# A nanobody against the helical face of YtpP

The site on YtpP, a thioredoxin-like protein from Candidatus Izimaplasma, poses a problem of mixed chemistry. Its helices expose leucines and aromatic rings among charged side chains, with an acidic strand alongside. A binder has to cover the greasy parts without burying polar groups that have no partner. Nothing here has been assayed; the structures and all effects on binding are predictions.

Target sequence: MNLKKLKNLKEFYDVVETEEKVVIYFSTTFCPDCVILNPYLRVLEKDFRDYNFYGCNRDRFIDLAKHLEIYGVPSFLVFEKGEETGRLVNKLRKSYIEVKTFIDSTITK

Starting nanobody: QVQLQESGGGLVQPGGSLRLSCAASGTTRDLYAMGWYRQAPGKERELVASILGDNPPDYAESVEGRFTISRDNVKNTLYLQMNSLKPEDTAMYYCRDGLRGSWGQGTQVTVSS

Predicted starting complex, target first:
């Protein structure tokens, strides 16, 4: 199954505020590095069962991505209790272990 | 990172008006997705008004017609004009930057006769 996809800006705004633990995964339609990572997104969801994962297509959310400074994909933002707790944002390919280690590093006790 | 500072709260009689300000400091980026929230003692924090991208402003039913949200991207300031205030509007008011999940420290609004 694919990640839930954000439909619009209002959903982004509401999800990040109302849900206690959220991961936003940024990708584009033509992204070889995203394709390599895609099989592991479900594994990441299982690793972090308390987190709700959402996909965000940067080509369809150009203004949001610009304002968030998502200048490369694949990229990840993590929110907890309405606040950003971490971001992994760049144009480089990312392995499952790198993403898992990043998310682990954002967890607030 | 954006820092948010609310001001303009105070004590006002029922039927009165207040204008809240939320000054954003840090980068020169537009106030793209912003909202005002309030929290009364013993209650959950609730969304009062939001202005998201180019969408029309959105309001909680309890304040629609009485409150107006606006932003000035030249001054990097978000506003909440509150008219026809009622005792049930008494709360701590917060502004929020929804892109970064940032919150201000809050400004108290008290409406009492």
């Amino acid at each position: 199954m694919n990640l839930k996809k954000l439909k619009n800006l209002k959903e982004f705004y509401d999800v990040v505020e109302t849900e206690e633990k959220v991961v936003i995964y940024f990708s584009t339609t033509f992204c070889p590095d995203c394709v390599i990572l895609n099989p592991y997104l479900r594994v990441l969801e299982k690793d972090f069962r308390d987190y709700n994962f959402y996909g965000c297509n940067r080509d369809r959310f150009i203004d949001l991505a610009k304002h968030l400074e998502i200048y490369g994909v694949p990229s990840f933002l993590v929110f907890e209790k309405g606040e950003e707790t971490g971001r992994l944002v760049n144009k480089l390919r990312k392995s499952y272990i790198e993403v898992k280690t990043f998310i682990d590093s954002t967890i607030t006790k | 990172q954006v820092q948010l500072q609310e001001s303009g709260g105070g004590l006002v009689q029922p039927g009165g008006s207040l204008r809240l300000s939320c000054a954003a400091s840090g980068t020169t980026r537009d106030l793209y997705a912003m909202g005002w929230y309030r929290q009364a003692p013993g209650k959950e924090r609730e969304l009062v008004a939001s202005i998201l991208g180019d969408n029309p402003p959105d309001y909680a039913e309890s304040v629609e017609g009485r409150f107006t949200i606006s932003r000035d991207n030249v001054k990097n300031t978000l506003y909440l004009q509150m008219n026809s205030l009622k005792p049930e509007d008494t709360a701590m008011y917060y502004c929020r930057d929804g892109l970064r999940g940032s919150w201000g420290q809050g400004t108290q609004v008290t409406v009492s006769s």

Numbering runs sequentially along each chain rather than following an antibody scheme. Every mutation is in the nanobody.

## CDR1 and the target's helices

Y32F removes the hydroxyl from the binder's Tyr32, which rests against the target's Leu9, Asp63, Leu64 and His67. All told, this variant is predicted to bind far more weakly than the starting design, with no reliable docking. Since the ring survives, the hydroxyl probably matters, perhaps by giving this partly polar patch a hydrogen-bonding partner.

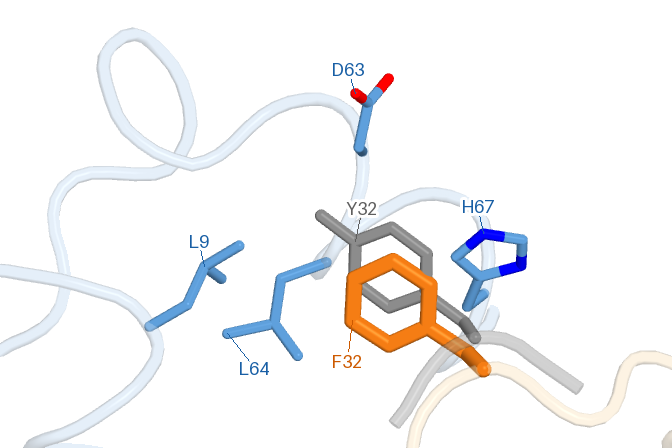
Y32F beside the target's Leu9, Asp63, Leu64 and His67, with the old side chain gray, the new one orange and target residues blue. Each close-up shows one of several predicted models, with close polar atoms joined by dashes; the description keeps to bonds found in a majority of the models.

D30F/Y32K/G101S replaces the same tyrosine along with two peripheral binder residues: Asp30, which grazes the target's His67, and Gly101, which brushes its Gly82 and Glu83. Built from the starting design, the variant is predicted to be much the weaker binder. No convincing complex forms. Losing the tyrosine could be enough, but the mutations cannot be judged separately.

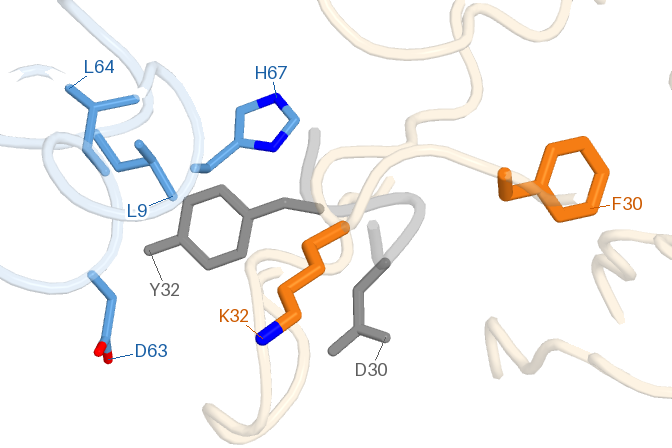
Y32K and D30F with the target's Leu9, Asp63, Leu64 and His67.

D30R reverses the charge of the binder's Asp30, at the fringe of the target's His67. Once it is introduced, the nanobody becomes a far weaker binder in the prediction and has no dependable pose. So light a contact hardly explains this, though arginine might be unwelcome near the target's Lys66.

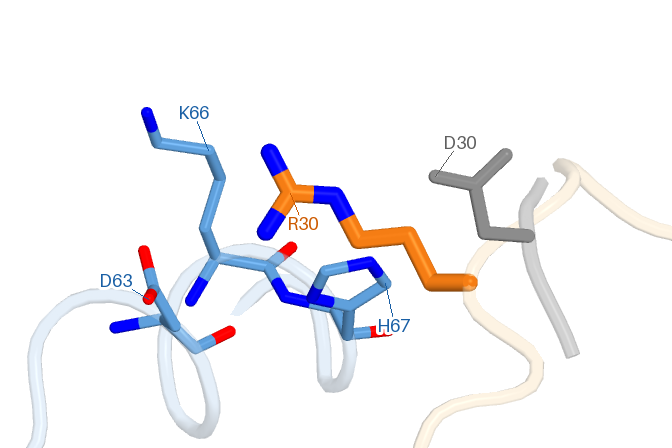
D30R laid onto the earlier design's pose, near the target's Asp63, Lys66 and His67.

M34W enlarges the binder's Met34, which makes only glancing contact with the target's Tyr13. With it applied, predicted binding is greatly reduced, and the placement is uncertain. This position usually points into a nanobody's core, so tryptophan may disturb the support beneath CDR1.

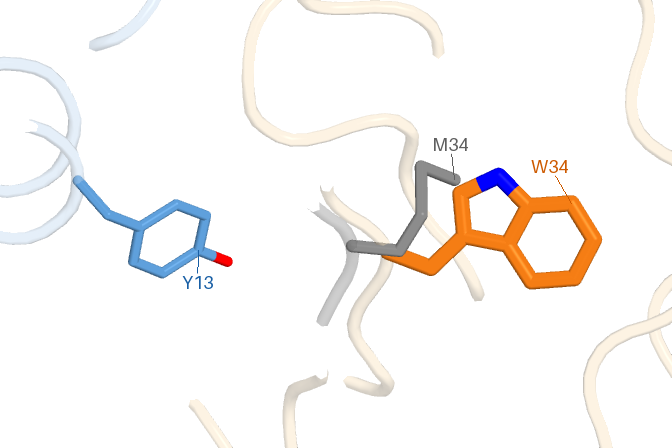
M34W and the target's Tyr13.

## The rim of the site

G101L adds a side chain to the binder's Gly101, in CDR3, which skims the target's Gly82 and Glu83. In this model, the mutation appears to leave the nanobody far worse at binding. No credible pose emerges, and the contacts do not say why; leucine may be a poor match for this acidic edge.

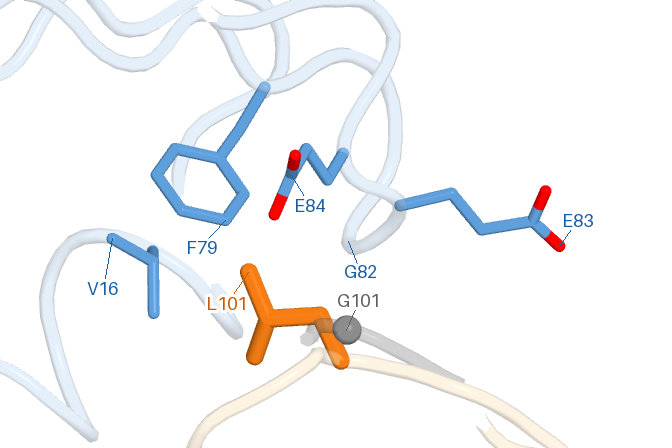
G101L among the target's Val16, Phe79, Gly82, Glu83 and Glu84.

R29K exchanges one positive residue for another where the binder's Arg29 just reaches the target's His67. Overall, the variant is predicted to bind about as well as the starting design. The lysine lies against the target's Glu69, apparently trading one marginal contact for another, and is not kept.

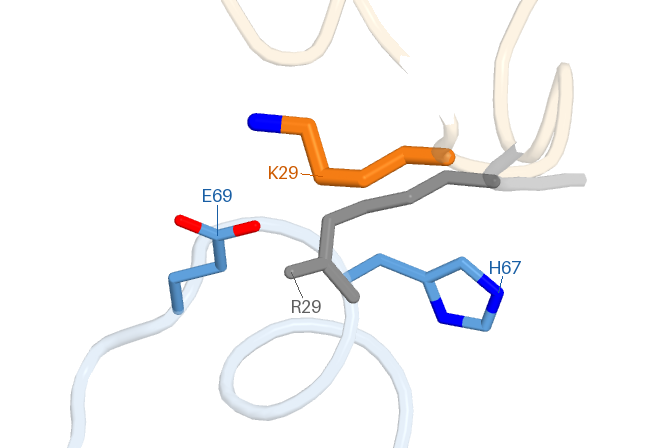
R29K with the target's His67 and Glu69.

D30Y/Y32G/R100W alters the binder's Asp30 beside the target's His67, strips Tyr32 of its packing side chain, and replaces Arg100, whose backbone hydrogen-bonds to that of the target's Glu84. Also made from the starting design, it is by far the weaker binder in the calculation and finds no settled position. The missing tyrosine is again a suspect, though either new aromatic could contribute.

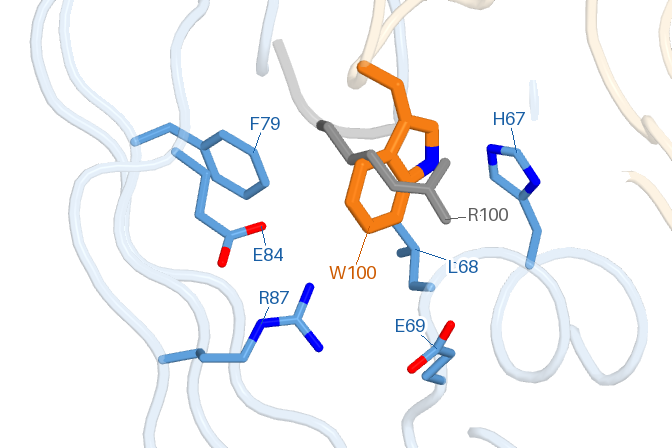
R100W near the target's His67, Leu68, Glu69, Phe79, Glu84 and Arg87.

## Around the target's Tyr13, Lys10 and Glu17

G98Y puts a ring on the binder's Gly98, a CDR3 residue that only skirts the target's Phe12, Tyr13 and Val16. With the tyrosine in, the nanobody becomes a far tighter binder by prediction, and this is now the best design so far.

Tyr98 packs against the target's Tyr13 and Glu17, and the pose shifts. The binder's Arg96 gains a salt bridge to Glu17 and a hydrogen bond to the target's Gly82 backbone. Meanwhile, the binder's Gly35 loses its backbone hydrogen bond to Tyr13, and its framework Tyr37 leaves Tyr13 and Glu17. The new ring probably covers helix surface that glycine could not, while the shift gives the arginine better partners.

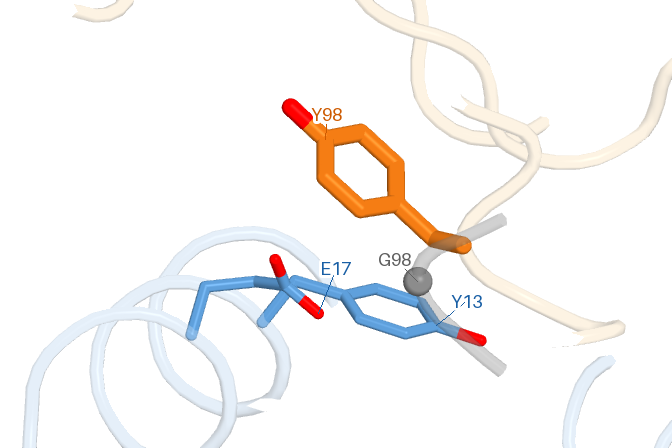
G98Y with the target's Tyr13 and Glu17.

D58G, made on this new background, removes the side chain of the binder's Asp58, in CDR2, which forms a salt bridge with the target's Lys10. With it applied, binding is expected to be sharply reduced, and no trustworthy complex is found. Glycine offers the lysine no side chain to lean on and may also loosen the backbone, so charge need not be the cause.

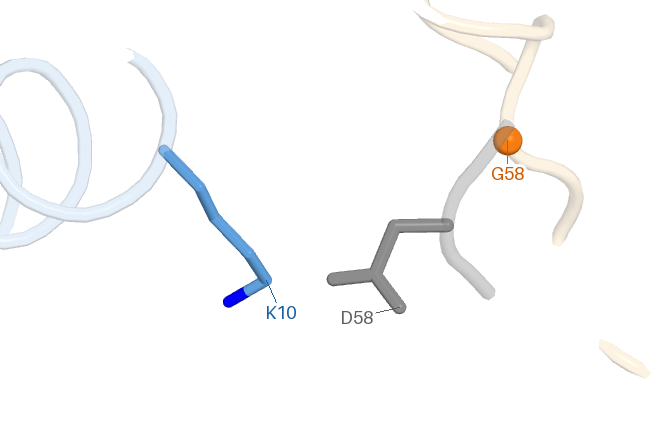
D58G and the target's Lys10.

R96A truncates the binder's Arg96, which links the target's Glu17 to its Gly82 backbone. In the model, this leaves the nanobody much worse at binding, without a well-defined pose. Arginine has the reach to pair with a carboxylate and a backbone carbonyl at once, and losing that bridge is the likely cost.

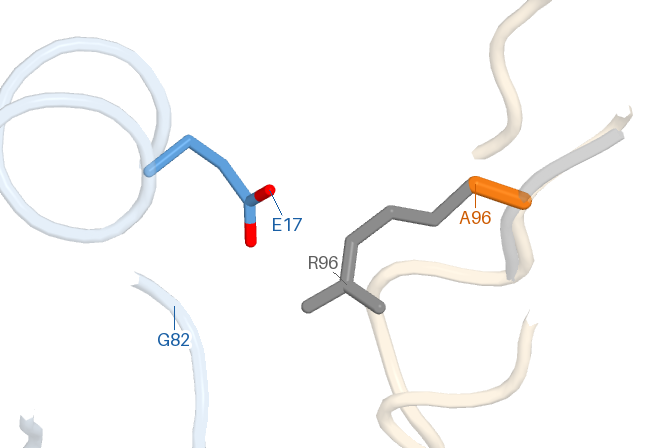
R96A laid onto the earlier design's pose, with the target's Glu17 and Gly82.

## The patch around the target's His67 and Leu68

L99I moves the branch point of the binder's Leu99, which sits against the target's His67 and Leu68. On balance, the variant is predicted to bind more strongly, and it becomes the best design so far, carrying G98Y with it. Isoleucine touches the same residues, but an unfavorable approach between the binder's Asp54 and the target's Asp63 disappears. A subtly better fit may seat the nanobody so that those negative charges stay apart.

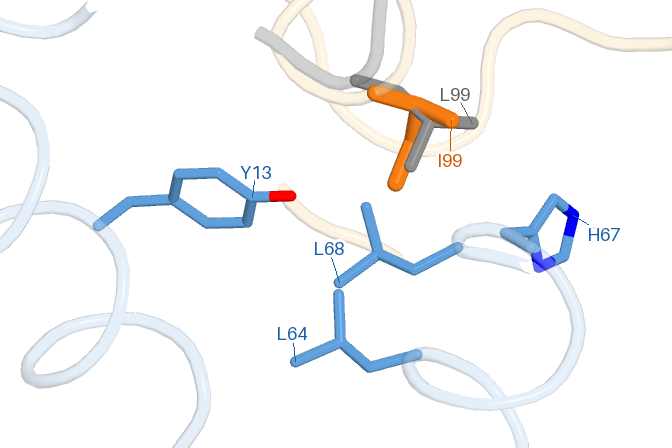
L99I among the target's Tyr13, Leu64, His67 and Leu68.

I99G takes that isoleucine off the target's His67 and Leu68. Built from the best design so far, the variant is predicted to be the weaker binder. The pose moves: Gly99 makes backbone hydrogen bonds with the target's Glu17 and Glu84, the binder's Gly101 makes one with Gly82, and its Tyr32 reaches Tyr13. However, the binder's Arg96 loses its packing on Glu17 and a salt bridge to the target's Glu83, and the two aspartates approach again. The new contacts apparently cannot make up for these changes and the lost hydrophobic packing.

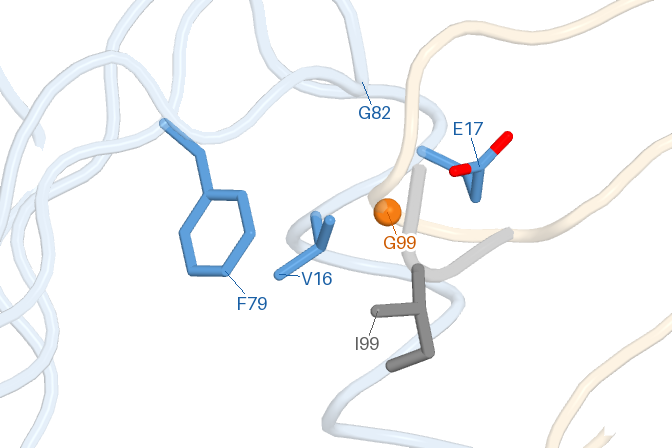
I99G, with the old binder laid onto the new pose, near the target's Val16, Glu17, Phe79 and Gly82.

Y32R/G53E/R96H changes the binder's Tyr32, which by now also hydrogen-bonds to the target's Leu64 backbone; Gly53, in faint contact with the target's Leu9; and Arg96, paired with its Glu17 and Glu83. Once these are introduced, the modelled nanobody becomes a much weaker binder that cannot be placed reliably. Positions 32 and 96 have each been sensitive alone, so little can be concluded about G53E.

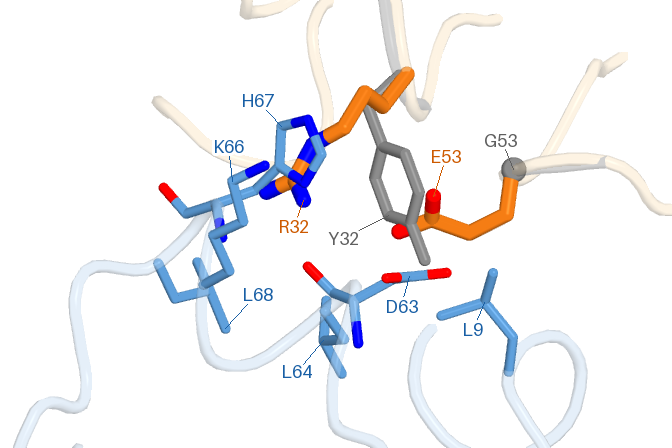
Y32R and G53E laid onto the earlier design's pose, with the target's Leu9, Asp63, Leu64, Lys66, His67 and Leu68.

I99Y puts an aromatic ring where the binder's Ile99 meets the target's His67 and Leu68. With this mutation applied, computed binding falls steeply, and no clear docking remains. Taken with leucine, isoleucine and glycine, this suggests a space suited to a medium aliphatic side chain, for which tyrosine is too long or too polar.

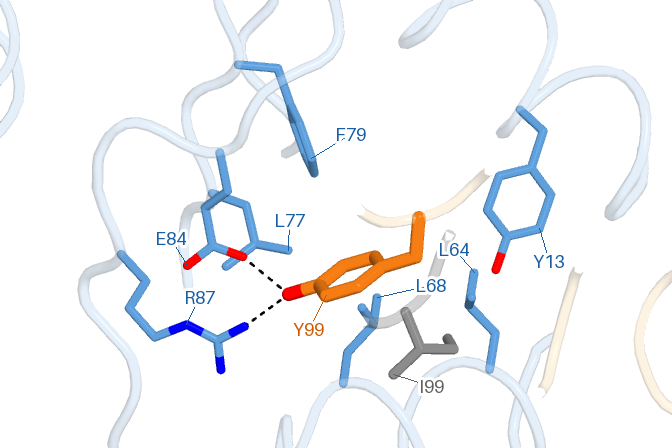
I99Y among the target's Tyr13, Leu64, Leu68, Leu77, Phe79, Glu84 and Arg87.

## CDR2 and the target's strand

D58N neutralizes the binder's Asp58, which both packs against the target's Lys10 and pairs with its charge. In this model, the nanobody appears no better or worse at binding, and the best design so far keeps its aspartate. Asparagine retains the packing without the salt bridge. Set beside the glycine result, this suggests that having a side chain of this shape matters more than its charge.

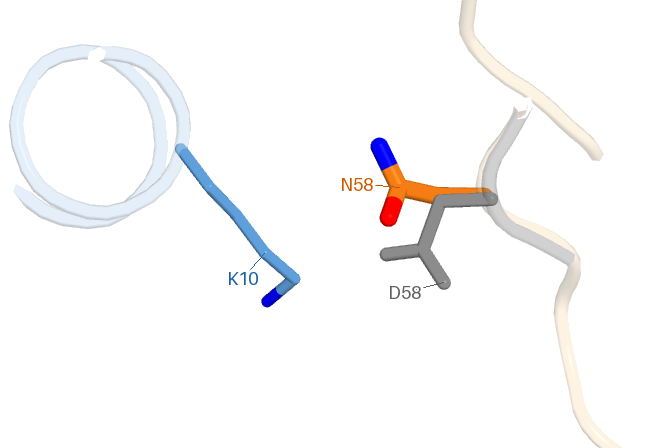
D58N and the target's Lys10.

N55D/D58N/G101Y combines that mutation with changes to the binder's Asn55, which grazes the target's Leu9, and Gly101, which brushes its Glu83. All told, the variant is predicted to bind more strongly, and it becomes the best design so far.

Asp55 remains marginal and Asn58 still rests on Lys10, while Tyr101 packs against the target's Phe79 and Glu84 and hydrogen-bonds to the latter. The binder's Tyr32 loses contact with Leu9, and its Arg96 stops packing on Glu17, though that salt bridge survives. G101Y is the likeliest contributor, but it is never tested alone. Unlike the earlier leucine, tyrosine offers both a ring and a hydrogen-bond donor, although it also arrives in a different pose.

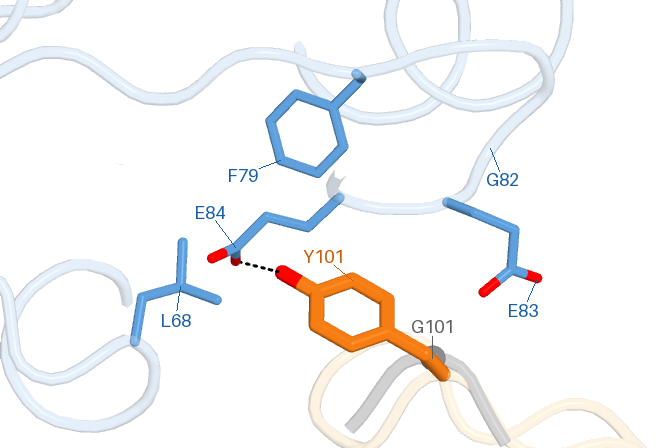
G101Y with the target's Leu68, Phe79, Gly82, Glu83 and Glu84.

## CDR1 beside the target's His67 and Glu69

Y32Q replaces the binder's Tyr32, which lies against the target's Asp63, Leu64 and His67 and hydrogen-bonds to the Leu64 backbone. Made from the best design so far, this is predicted to be a far weaker binder, with no assured pose. Phenylalanine offered a ring without the polar tip, and glutamine offers a polar tip without the ring; the site seems to need both.

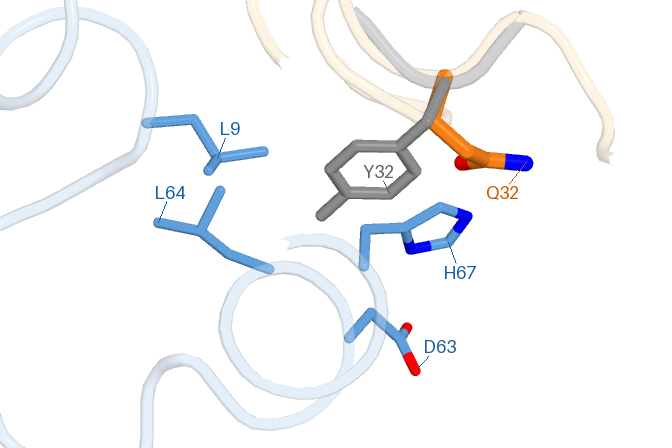
Y32Q laid onto the earlier design's pose, with the target's Leu9, Asp63, Leu64 and His67.

R29K returns in a setting where the binder's Arg29 forms a salt bridge with the target's Glu69. Once it is introduced, the nanobody is predicted to be neither tighter nor weaker, and the arginine stays. The lysine makes no persistent contact with the target, so this peripheral salt bridge probably contributes little.

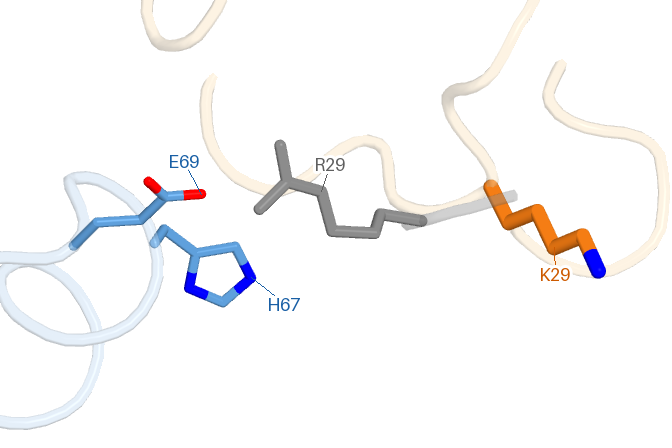
R29K with the target's His67 and Glu69.

## What the target wants

The best design overall carries N55D/D58N/G98Y/L99I/G101Y. It has a confidently modelled interface and is predicted to bind far better than the starting nanobody.

Final sequence: QVQLQESGGGLVQPGGSLRLSCAASGTTRDLYAMGWYRQAPGKERELVASILGDDPPNYAESVEGRFTISRDNVKNTLYLQMNSLKPEDTAMYYCRDYIRYSWGQGTQVTVSS

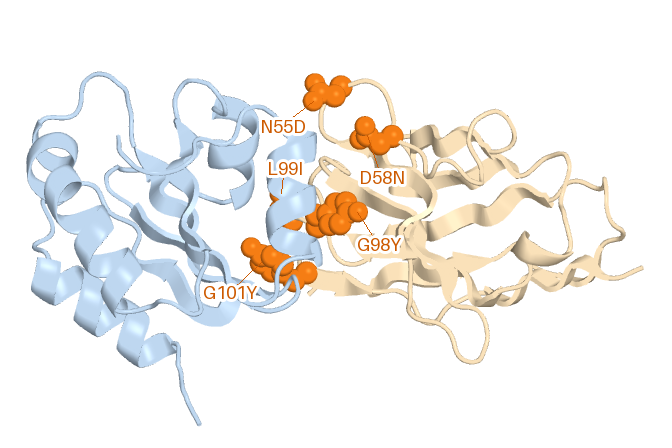
The final complex, with the target pale blue, the binder pale orange and side chains that differ from the start as orange spheres.

The predictions favor a binder anchored by Tyr32, with its ring against the target's Asp63, Leu64 and His67 and a hydrogen bond to the Leu64 backbone. In CDR3, they favor Arg96 reaching the target's Glu17, Glu83 and Gly82 backbone, a tyrosine at 98 covering its Tyr13 and Glu17, and a medium aliphatic residue at 99, preferably isoleucine, on its His67 and Leu68. Tyrosine at 101 appears to suit the target's Phe79 and Glu84, though that evidence comes from a combined variant.

The binder's Ala33 and Leu52 also pack on the target's Tyr13, but neither was varied. Position 58 accepts aspartate or asparagine against the target's Lys10, and position 29 accepts arginine or lysine, so a salt bridge alone does not mark a residue as essential.

The predictions argue against replacing the binder's Tyr32 or shortening its Arg96, and against glycine at 58, glycine or tyrosine at 99, and close approaches between acidic groups. In the starting pose they also disfavor arginine at 30, tryptophan at 34 and leucine at 101, so even a position that scarcely touches the target is not necessarily free to change.